# A nanobody against small, acid-soluble spore protein H

A proline in a loop just past a short helix marked the site on this target, small, acid-soluble spore protein H from Bacillales. Around it lay nonpolar side chains, accessible backbone and a few acidic residues. Every structure here was computed, and every outcome came from comparing predicted interfaces, not from measurement.

Target sequence: MMNIQRAQEIAASPVLADVLCNGVPIYIQHVDESKGTARIYSLDEPENEQEVALADLIEQESRQIILPVNNYGTTDTI

Starting nanobody: QVQLQESGGGLVMTGGSLRLSCAVSGRTSGIFAVAWFRQAPGKEREFVSGMKWGNGYTYSADSVKDRFTISRDKTKNTVYLQMNSLKPEDTAVYYCAAMELGYNVNVYNIEDYDYWGQGTQVTVSS

Here is the predicted structure of the unmutated complex.
């Protein structure tokens, strides 16, 4: 369960943190403090913006080894 | 898959102002950040100012943070660098660059930028 302070730190950070929502890597666009939610994009479908509860967000440690690189593709295919 | 075109460079007197533009086209949905870098003659290319594409948070090098402002026009997919109080040491080729979403990518790290414009010359004369 991600708390509000950590979500805000991630949203403001120059580094893209490794965060999952339902097993999908996502980017935190904005945190709504009053609702305890965040607007997010999936890294694989960045046009799919949605609002989710902070409780559904999980920050990972050492996760690059586990996550399939195929979700990003190569620079040649995008 | 992303193309960057800079414009707005030129010759300006010390104390003057310029606004650089970077038109961003192509598949922008996978972009994490866009930034300006510069390279003076005989020097390494250095970070000037950058912006996270999705939420607009901005970051600037200490040497320019009081004088340069990065901004974006979402309707035109254009990023601007407003340069005020220009000094001769600001003379450089200014490059617009974009970085894709990726694990642990960092707005400050030149090595994380995947796409580069051709550069626009800024010359500040005394």
């Amino acid at each position: 369960m991600m708390n509000i302070q950590r979500a805000q730190e991630i949203a403001a950070s120059p580094v893209l943190a490794d965060v999952l929502c339902n097993g999908v890597p996502i980017y935190i666009q904005h945190v709504d403090e009053s609702k305890g939610t965040a607007r997010i994009y999936s890294l694989d479908e960045p046009e799919n913006e949605q609002e989710v509860a902070l409780a559904d967000l999980i920050e990972q440690e050492s996760r690059q080894i586990i996550l399939p690189v195929n979700n990003y593709g190569t620079t040649d295919t995008i | 898959q992303v193309q960057l075109q800079e414009s707005g460079g030129g010759l300006v007197m010390t104390g003057g102002s310029l606004r650089l533009s970077c038109a961003v086209s192509g598949r922008t949905s996978g972009i994490f950040a866009v930034a300006w870098f510069r390279q003076a003659p005989g020097k390494e290319r250095e970070f000037v100012s950058g912006m996270k594409w999705g939420n607009g948070y901005t970051y600037s090098a200490d040497s320019v943070k009081d004088r340069f402002t990065i901004s974006r026009d979402k309707t035109k997919n254009t990023v601007y660098l407003q340069m005020n109080s220009l000094k001769p040491e600001d003379t450089a080729v200014y490059y617009c660059a974009a970085m894709e979403l990726g694990y642990n990518v960092n707005v400050y790290n030149i090595e994380d930028y995947d796409y580069w414009g051709q550069g626009t010359q800024v010359t500040v004369s005394s």

Numbering is sequential along each chain, without an antibody scheme. Each mutant was built on and compared with the parent sequence, the best design up to that point.

## CDR3 along the target loop

V107I enlarged a binder valine that lay against target Pro14 and shared a backbone hydrogen bond with it. Predicted affinity hardly moved, and the parent sequence stayed. Isoleucine kept both contacts, so its extra carbon apparently added little.

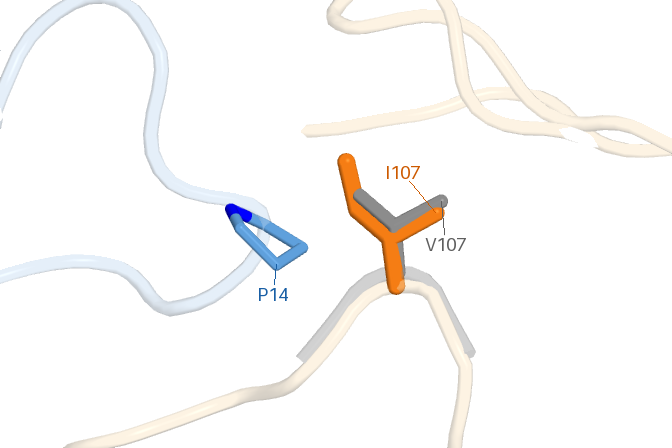
V107I beside target Pro14, with the old side chain gray, the new one orange and target residues blue. Throughout, dashed lines are the polar contacts of just the one model drawn; the text goes by what most predictions agree on, which may be fewer bonds.

G102P, V105P, V107I and Y108L came together. Binder Gly102 had grazed target Leu16, Val105 had paired backbones with it, and Val107 and Tyr108 had touched target Pro14. Computed binding went down, and the mutant was dropped. It had no reliable pose, possibly because proline lacks the backbone NH used in such pairing.

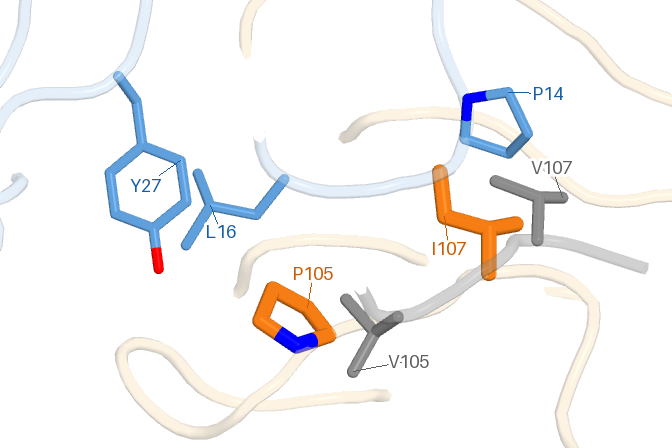
V105P and V107I near target Pro14, Leu16 and Tyr27.

Y103V shrank the binder residue resting on target Asp18. The mutant was predicted to bind more tightly and became the parent sequence. Valine still touched Asp18, while binder Leu101 reached target Pro46 and binder Ser29 hydrogen-bonded to target Glu47. The smaller side chain may have let the loops settle closer.

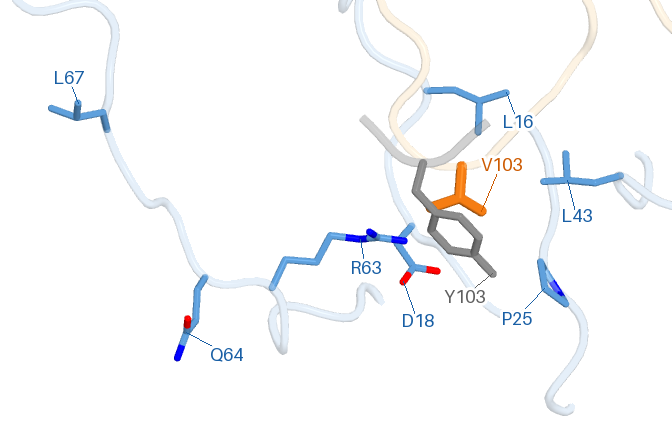
Y103V with target Leu16, Asp18 and Leu43.

## CDR1 and CDR2 from the helix end to the strand

R27Y, F32L, K52H and Y59N were combined. Binder Arg27 had formed a salt bridge with target Glu47, and Phe32 had covered target Pro14, Leu16 and Tyr27. Binder Lys52 and Tyr59 had hydrogen-bonded to the target backbone from Ala11 to Ser13. Predicted affinity fell sharply, and the edits were discarded. No dependable complex emerged, leaving the individual effects unknown.

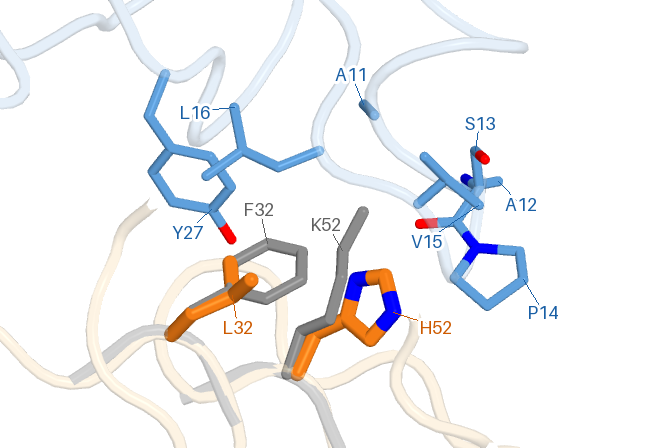
K52H and F32L laid onto the earlier pose, near target Ala11 to Leu16 and Tyr27.

K52L alone replaced the binder lysine that bonded to the backbone of target Ala11 and Ser13. This mutant was far less likely to bind, by the model, and was set aside. Its placement was uncertain. Leucine cannot donate side-chain hydrogen bonds, which this particular parent sequence may have relied on.

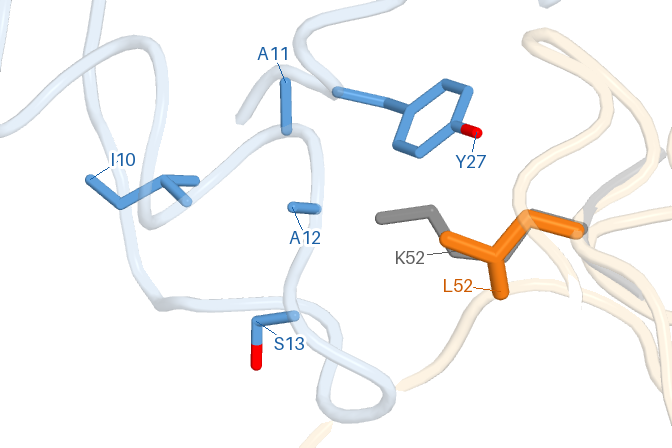
K52L laid onto the earlier pose, beside target Ala11, Ser13 and Tyr27.

F32D, Y57E and L101S changed binder residues that had covered target Pro14, Leu16 and Tyr27 (Phe32), Ala12 (Tyr57), and Leu16, Tyr27, Tyr41, Leu43 and Pro46 (Leu101). Computed binding dropped steeply, so none was kept. The model could not dock the mutant convincingly, plausibly because polar groups now faced a largely nonpolar surface.

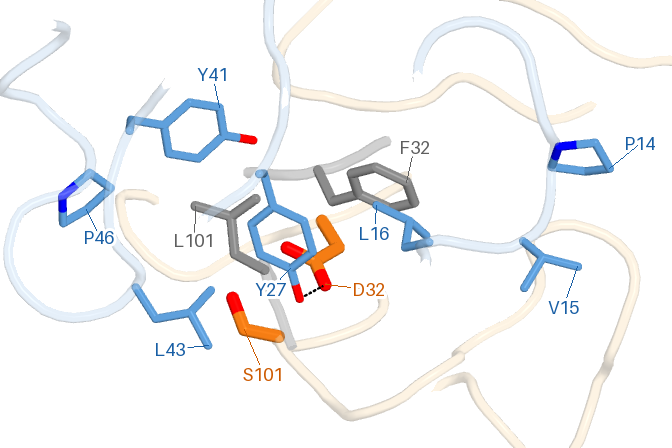
F32D and L101S with target Pro14, Leu16, Tyr27, Tyr41 and Leu43.

## The backbone edge around Pro14

N55K, N106M and V107Y altered a hydrogen bond to the backbone of target Ala11 and contacts with target Val15 and Pro14, respectively. The mutant was expected to be a much weaker binder and went no further. With no trustworthy pose, crowding by the larger side chains was only a guess.

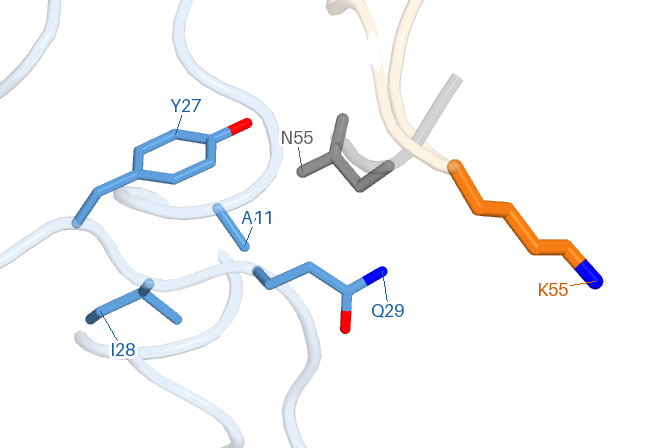
N55K laid onto the earlier pose, near target Ala11, Tyr27 and Gln29.

F32L and Y57Q, at the rings touching target Pro14 and Ala12, joined V103T, at target Asp18, and N104D, where the binder backbone paired with target Leu16. Predicted affinity plunged, and the parent sequence stood. No pose was convincing. Lost ring surface or a new acid near Asp18 could each have contributed.

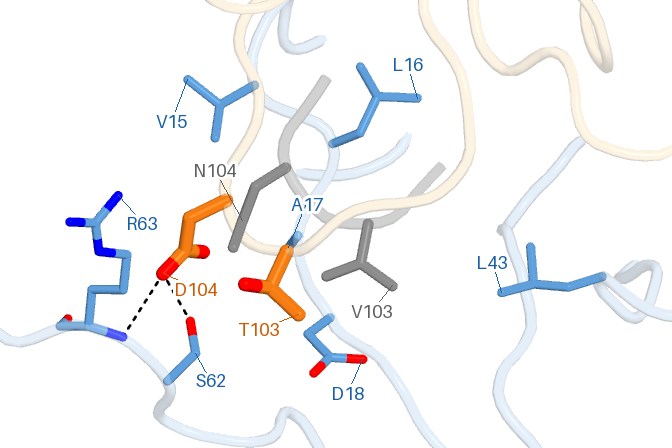
N104D and V103T near target Val15, Leu16 and Asp18.

F32Y added a hydroxyl to the binder ring lying on target Pro14, Leu16 and Tyr27. Computed binding was essentially unchanged, and the edit was not adopted. Tyrosine hydrogen-bonded to the backbone of Pro14 and Leu16 but no longer packed on Pro14. The new bonds perhaps only repaid the cost of taking the hydroxyl out of water.

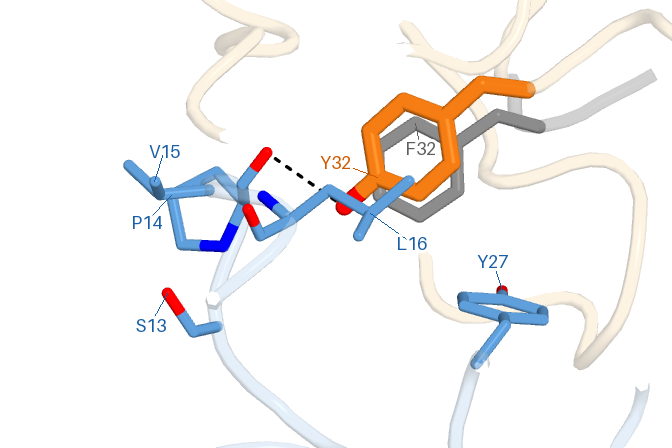
F32Y among target Pro14, Leu16 and Tyr27.

S29N, N104M and V107F replaced the binder's hydrogen-bond partner for target Glu47 and its backbone partners for target Leu16 and Pro14. The mutant was predicted to bind far more weakly and was abandoned. Its pose was unresolved, though added bulk might have disturbed the backbone pairing.

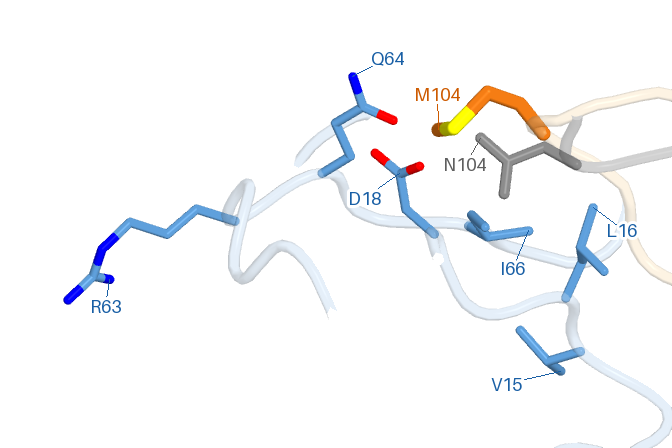
N104M near target Val15, Leu16 and Asp18.

## The patch around Leu43 and Pro46

L101I altered the branching of the binder leucine spanning target Leu16, Tyr27, Tyr41, Leu43 and Pro46. Predicted affinity fell, so leucine stayed. Isoleucine held only Leu43, and binder Phe32 and Val103 lost target Pro14 and Asp18. Branching nearer the backbone probably fitted this patch poorly.

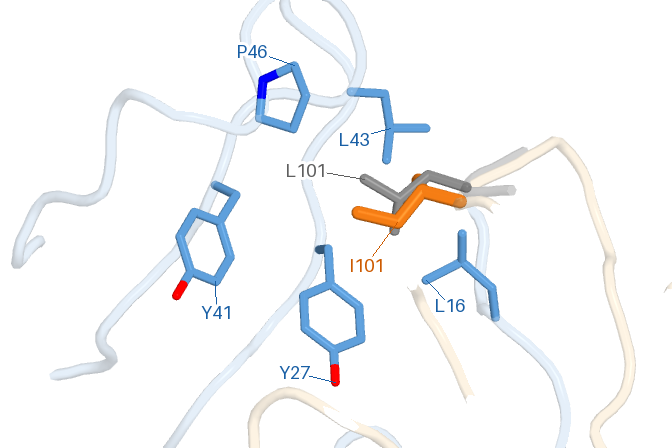
L101I facing target Leu16, Tyr27, Tyr41, Leu43 and Pro46.

L101F enlarged that same leucine, alongside V103Y, V105I and V107I at valines touching target Asp18, Leu16 and Pro14. The model made this mutant much less likely to bind, and it was rejected. It found no settled position. The edits all added bulk, and one restored the tyrosine already seen to be less favorable.

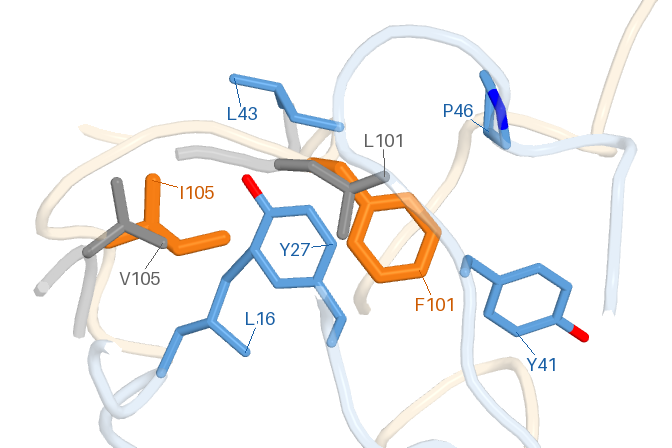
L101F and V105I with target Leu16, Tyr27, Tyr41 and Leu43.

G30F, E100R and G102S changed binder residues with little contact. Gly30 had brushed target Pro46, Gly102 had brushed target Leu16 and Leu43, and Glu100 had no lasting partner. Computed binding went up greatly, making this the parent sequence. Phe30 lay on Pro46, binder Phe32 gained target Val15, and binder Asn55 hydrogen-bonded to target Tyr27. Arg100 and Ser102 stayed largely uninvolved. Ring packing on proline and a more positive charge near an acidic site were both plausible reasons, but neither was isolated.

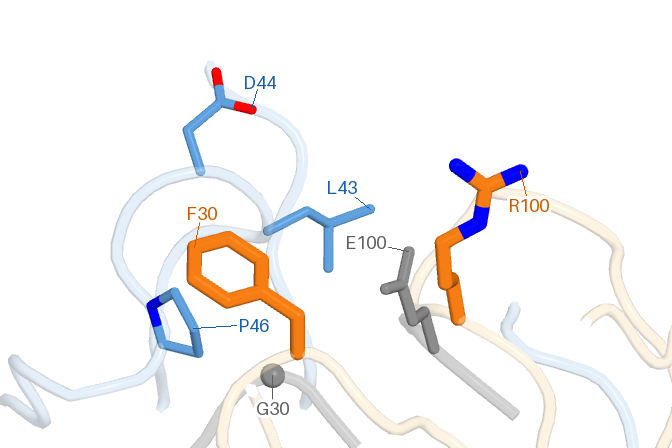
G30F and E100R near target Leu43, Asp44 and Pro46.

## The rim of the site

K52L, N106D and Y108F edited binder residues touching the target's Ala11 and Ser13 backbone, Val15 and Pro14, respectively. Predicted affinity fell a long way, and all were left behind. As with K52L alone, no credible pose appeared, though the companion edits clouded the cause.

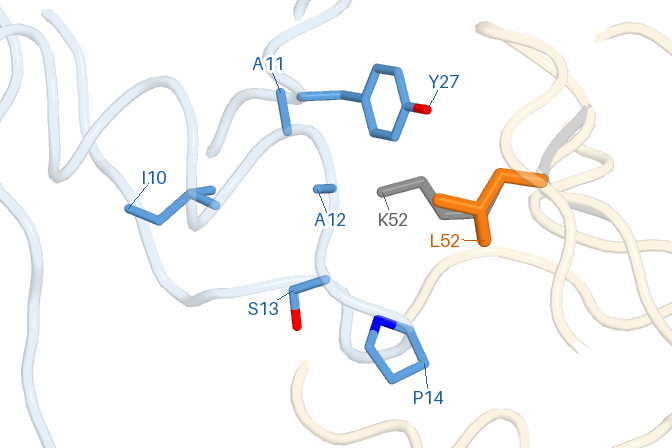
K52L laid onto the earlier pose, beside target Ala11, Ser13, Pro14 and Tyr27.

F30W, Y59T, S102N and N106T followed. Binder Phe30 had covered target Pro46, Tyr59 had bonded to the backbone of target Ala12 and Ser13, Ser102 had grazed target Leu16 and Leu43, and Asn106 had touched target Val15. The mutant was expected to be a far weaker binder and was not kept. Trp30 and Thr106 retained their partners, but Thr59 lost the hydrogen bonds, and binder Phe32 and Leu101 lost some packing. Threonine's short reach was a likely contributor.

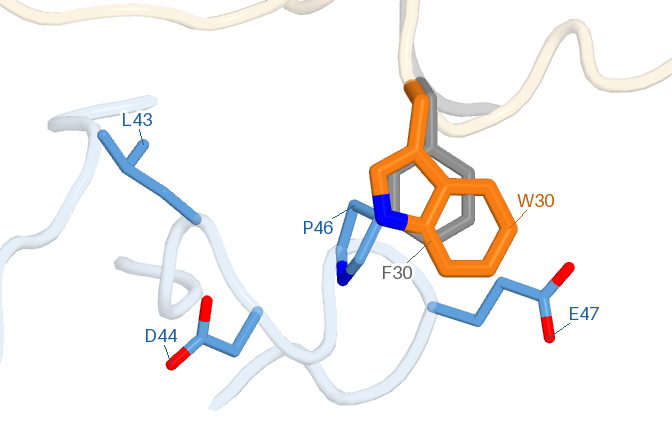
F30W with target Leu43, Asp44, Pro46 and Glu47.

N106D alone put a charge on the binder residue against target Val15. Computed binding held level, leaving the parent sequence in place. Aspartate, similar in shape, kept the contact, which suggested the amide was dispensable.

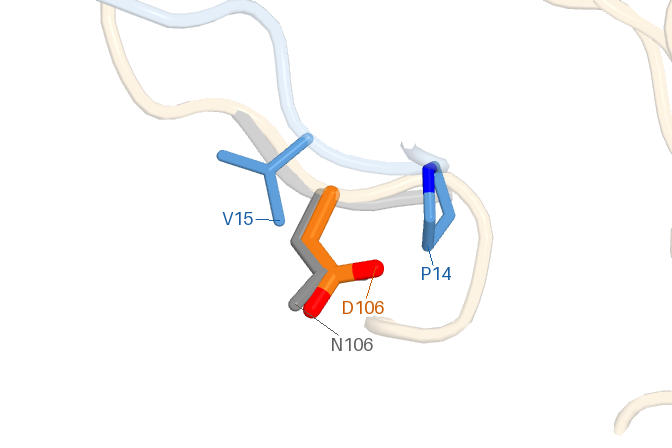
N106D beside target Pro14 and Val15.

F30M, L101I and V107M changed the binder's contacts with target Pro46, the Leu43 patch and Pro14, respectively. Predicted affinity sank heavily, and the mutant was discarded. Met107 preserved its contacts, but Met30 had no stable partner and Ile101 again held only Leu43. Uncovering Pro46 from both sides probably contributed.

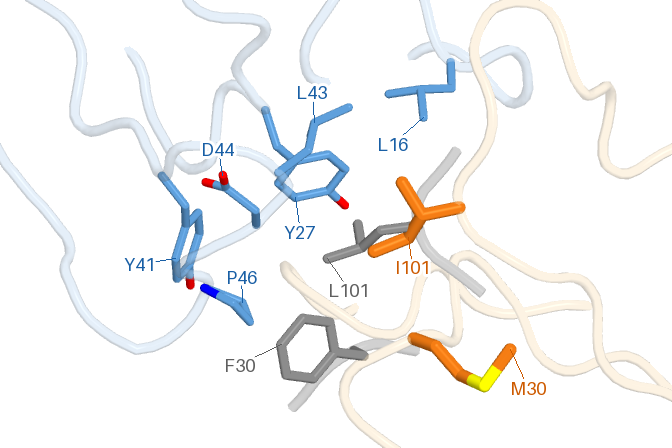
L101I and F30M near target Leu16, Tyr41, Leu43 and Pro46.

I31L, K52L, N104G and N106D were applied together. Binder Ile31 had no regular partner, Lys52 had bonded to the backbone of target Ala11 and Ser13, Asn104 had paired backbones with target Leu16, and Asn106 had touched target Val15. The mutant was predicted to bind more tightly and became the parent sequence. Leu52 only skimmed the target and Leu31 stayed clear, while Gly104 and Asp106 kept their contacts and binder Leu101 regained target Tyr27. Glycine's flexibility may have helped, but the contacts did not explain why K52L was tolerated here.

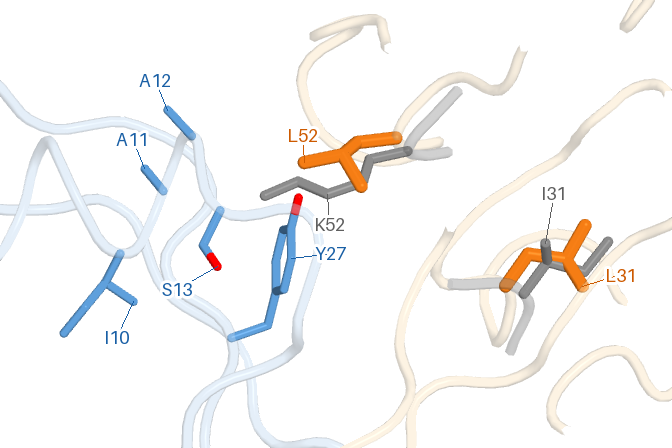
K52L and I31L near target Ala11, Ser13 and Tyr27.

## The whole interface

That mutant was the best overall, with a confidently modelled interface and far higher predicted affinity than the start. It carried G30F, I31L, K52L, E100R, G102S, Y103V, N104G and N106D.

Final nanobody: QVQLQESGGGLVMTGGSLRLSCAVSGRTSFLFAVAWFRQAPGKEREFVSGMLWGNGYTYSADSVKDRFTISRDKTKNTVYLQMNSLKPEDTAVYYCAAMRLSVGVDVYNIEDYDYWGQGTQVTVSS

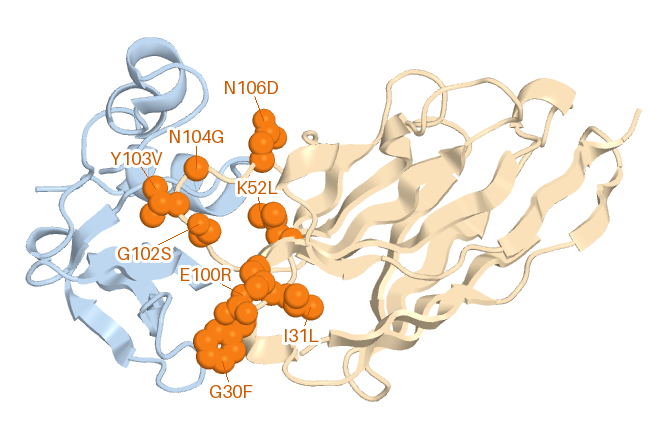
The final complex, with the target pale blue, the binder pale orange and side chains that differ from the start as orange spheres.

The predictions favored a nonpolar core, with binder Leu101 across target Leu16, Tyr27, Tyr41, Leu43 and Pro46, and phenylalanine or tyrosine at binder position 32. The best designs also had Phe30 on target Pro46 and Tyr59 bonded to the target backbone at Ala12 and Ser13. Binder residues 104, 105 and 107 paired backbones with target Leu16 and Pro14. Valine was preferred to tyrosine at 103, while 106 accepted asparagine or aspartate and 107 valine or isoleucine.

The predictions argued against isoleucine at 101. On the weaker evidence of combined edits, they also disfavored polar replacements in the core, prolines or extra bulk along CDR3, and a short side chain at 59. Replacing Lys52 was favored in only one combination and otherwise carried a large predicted cost.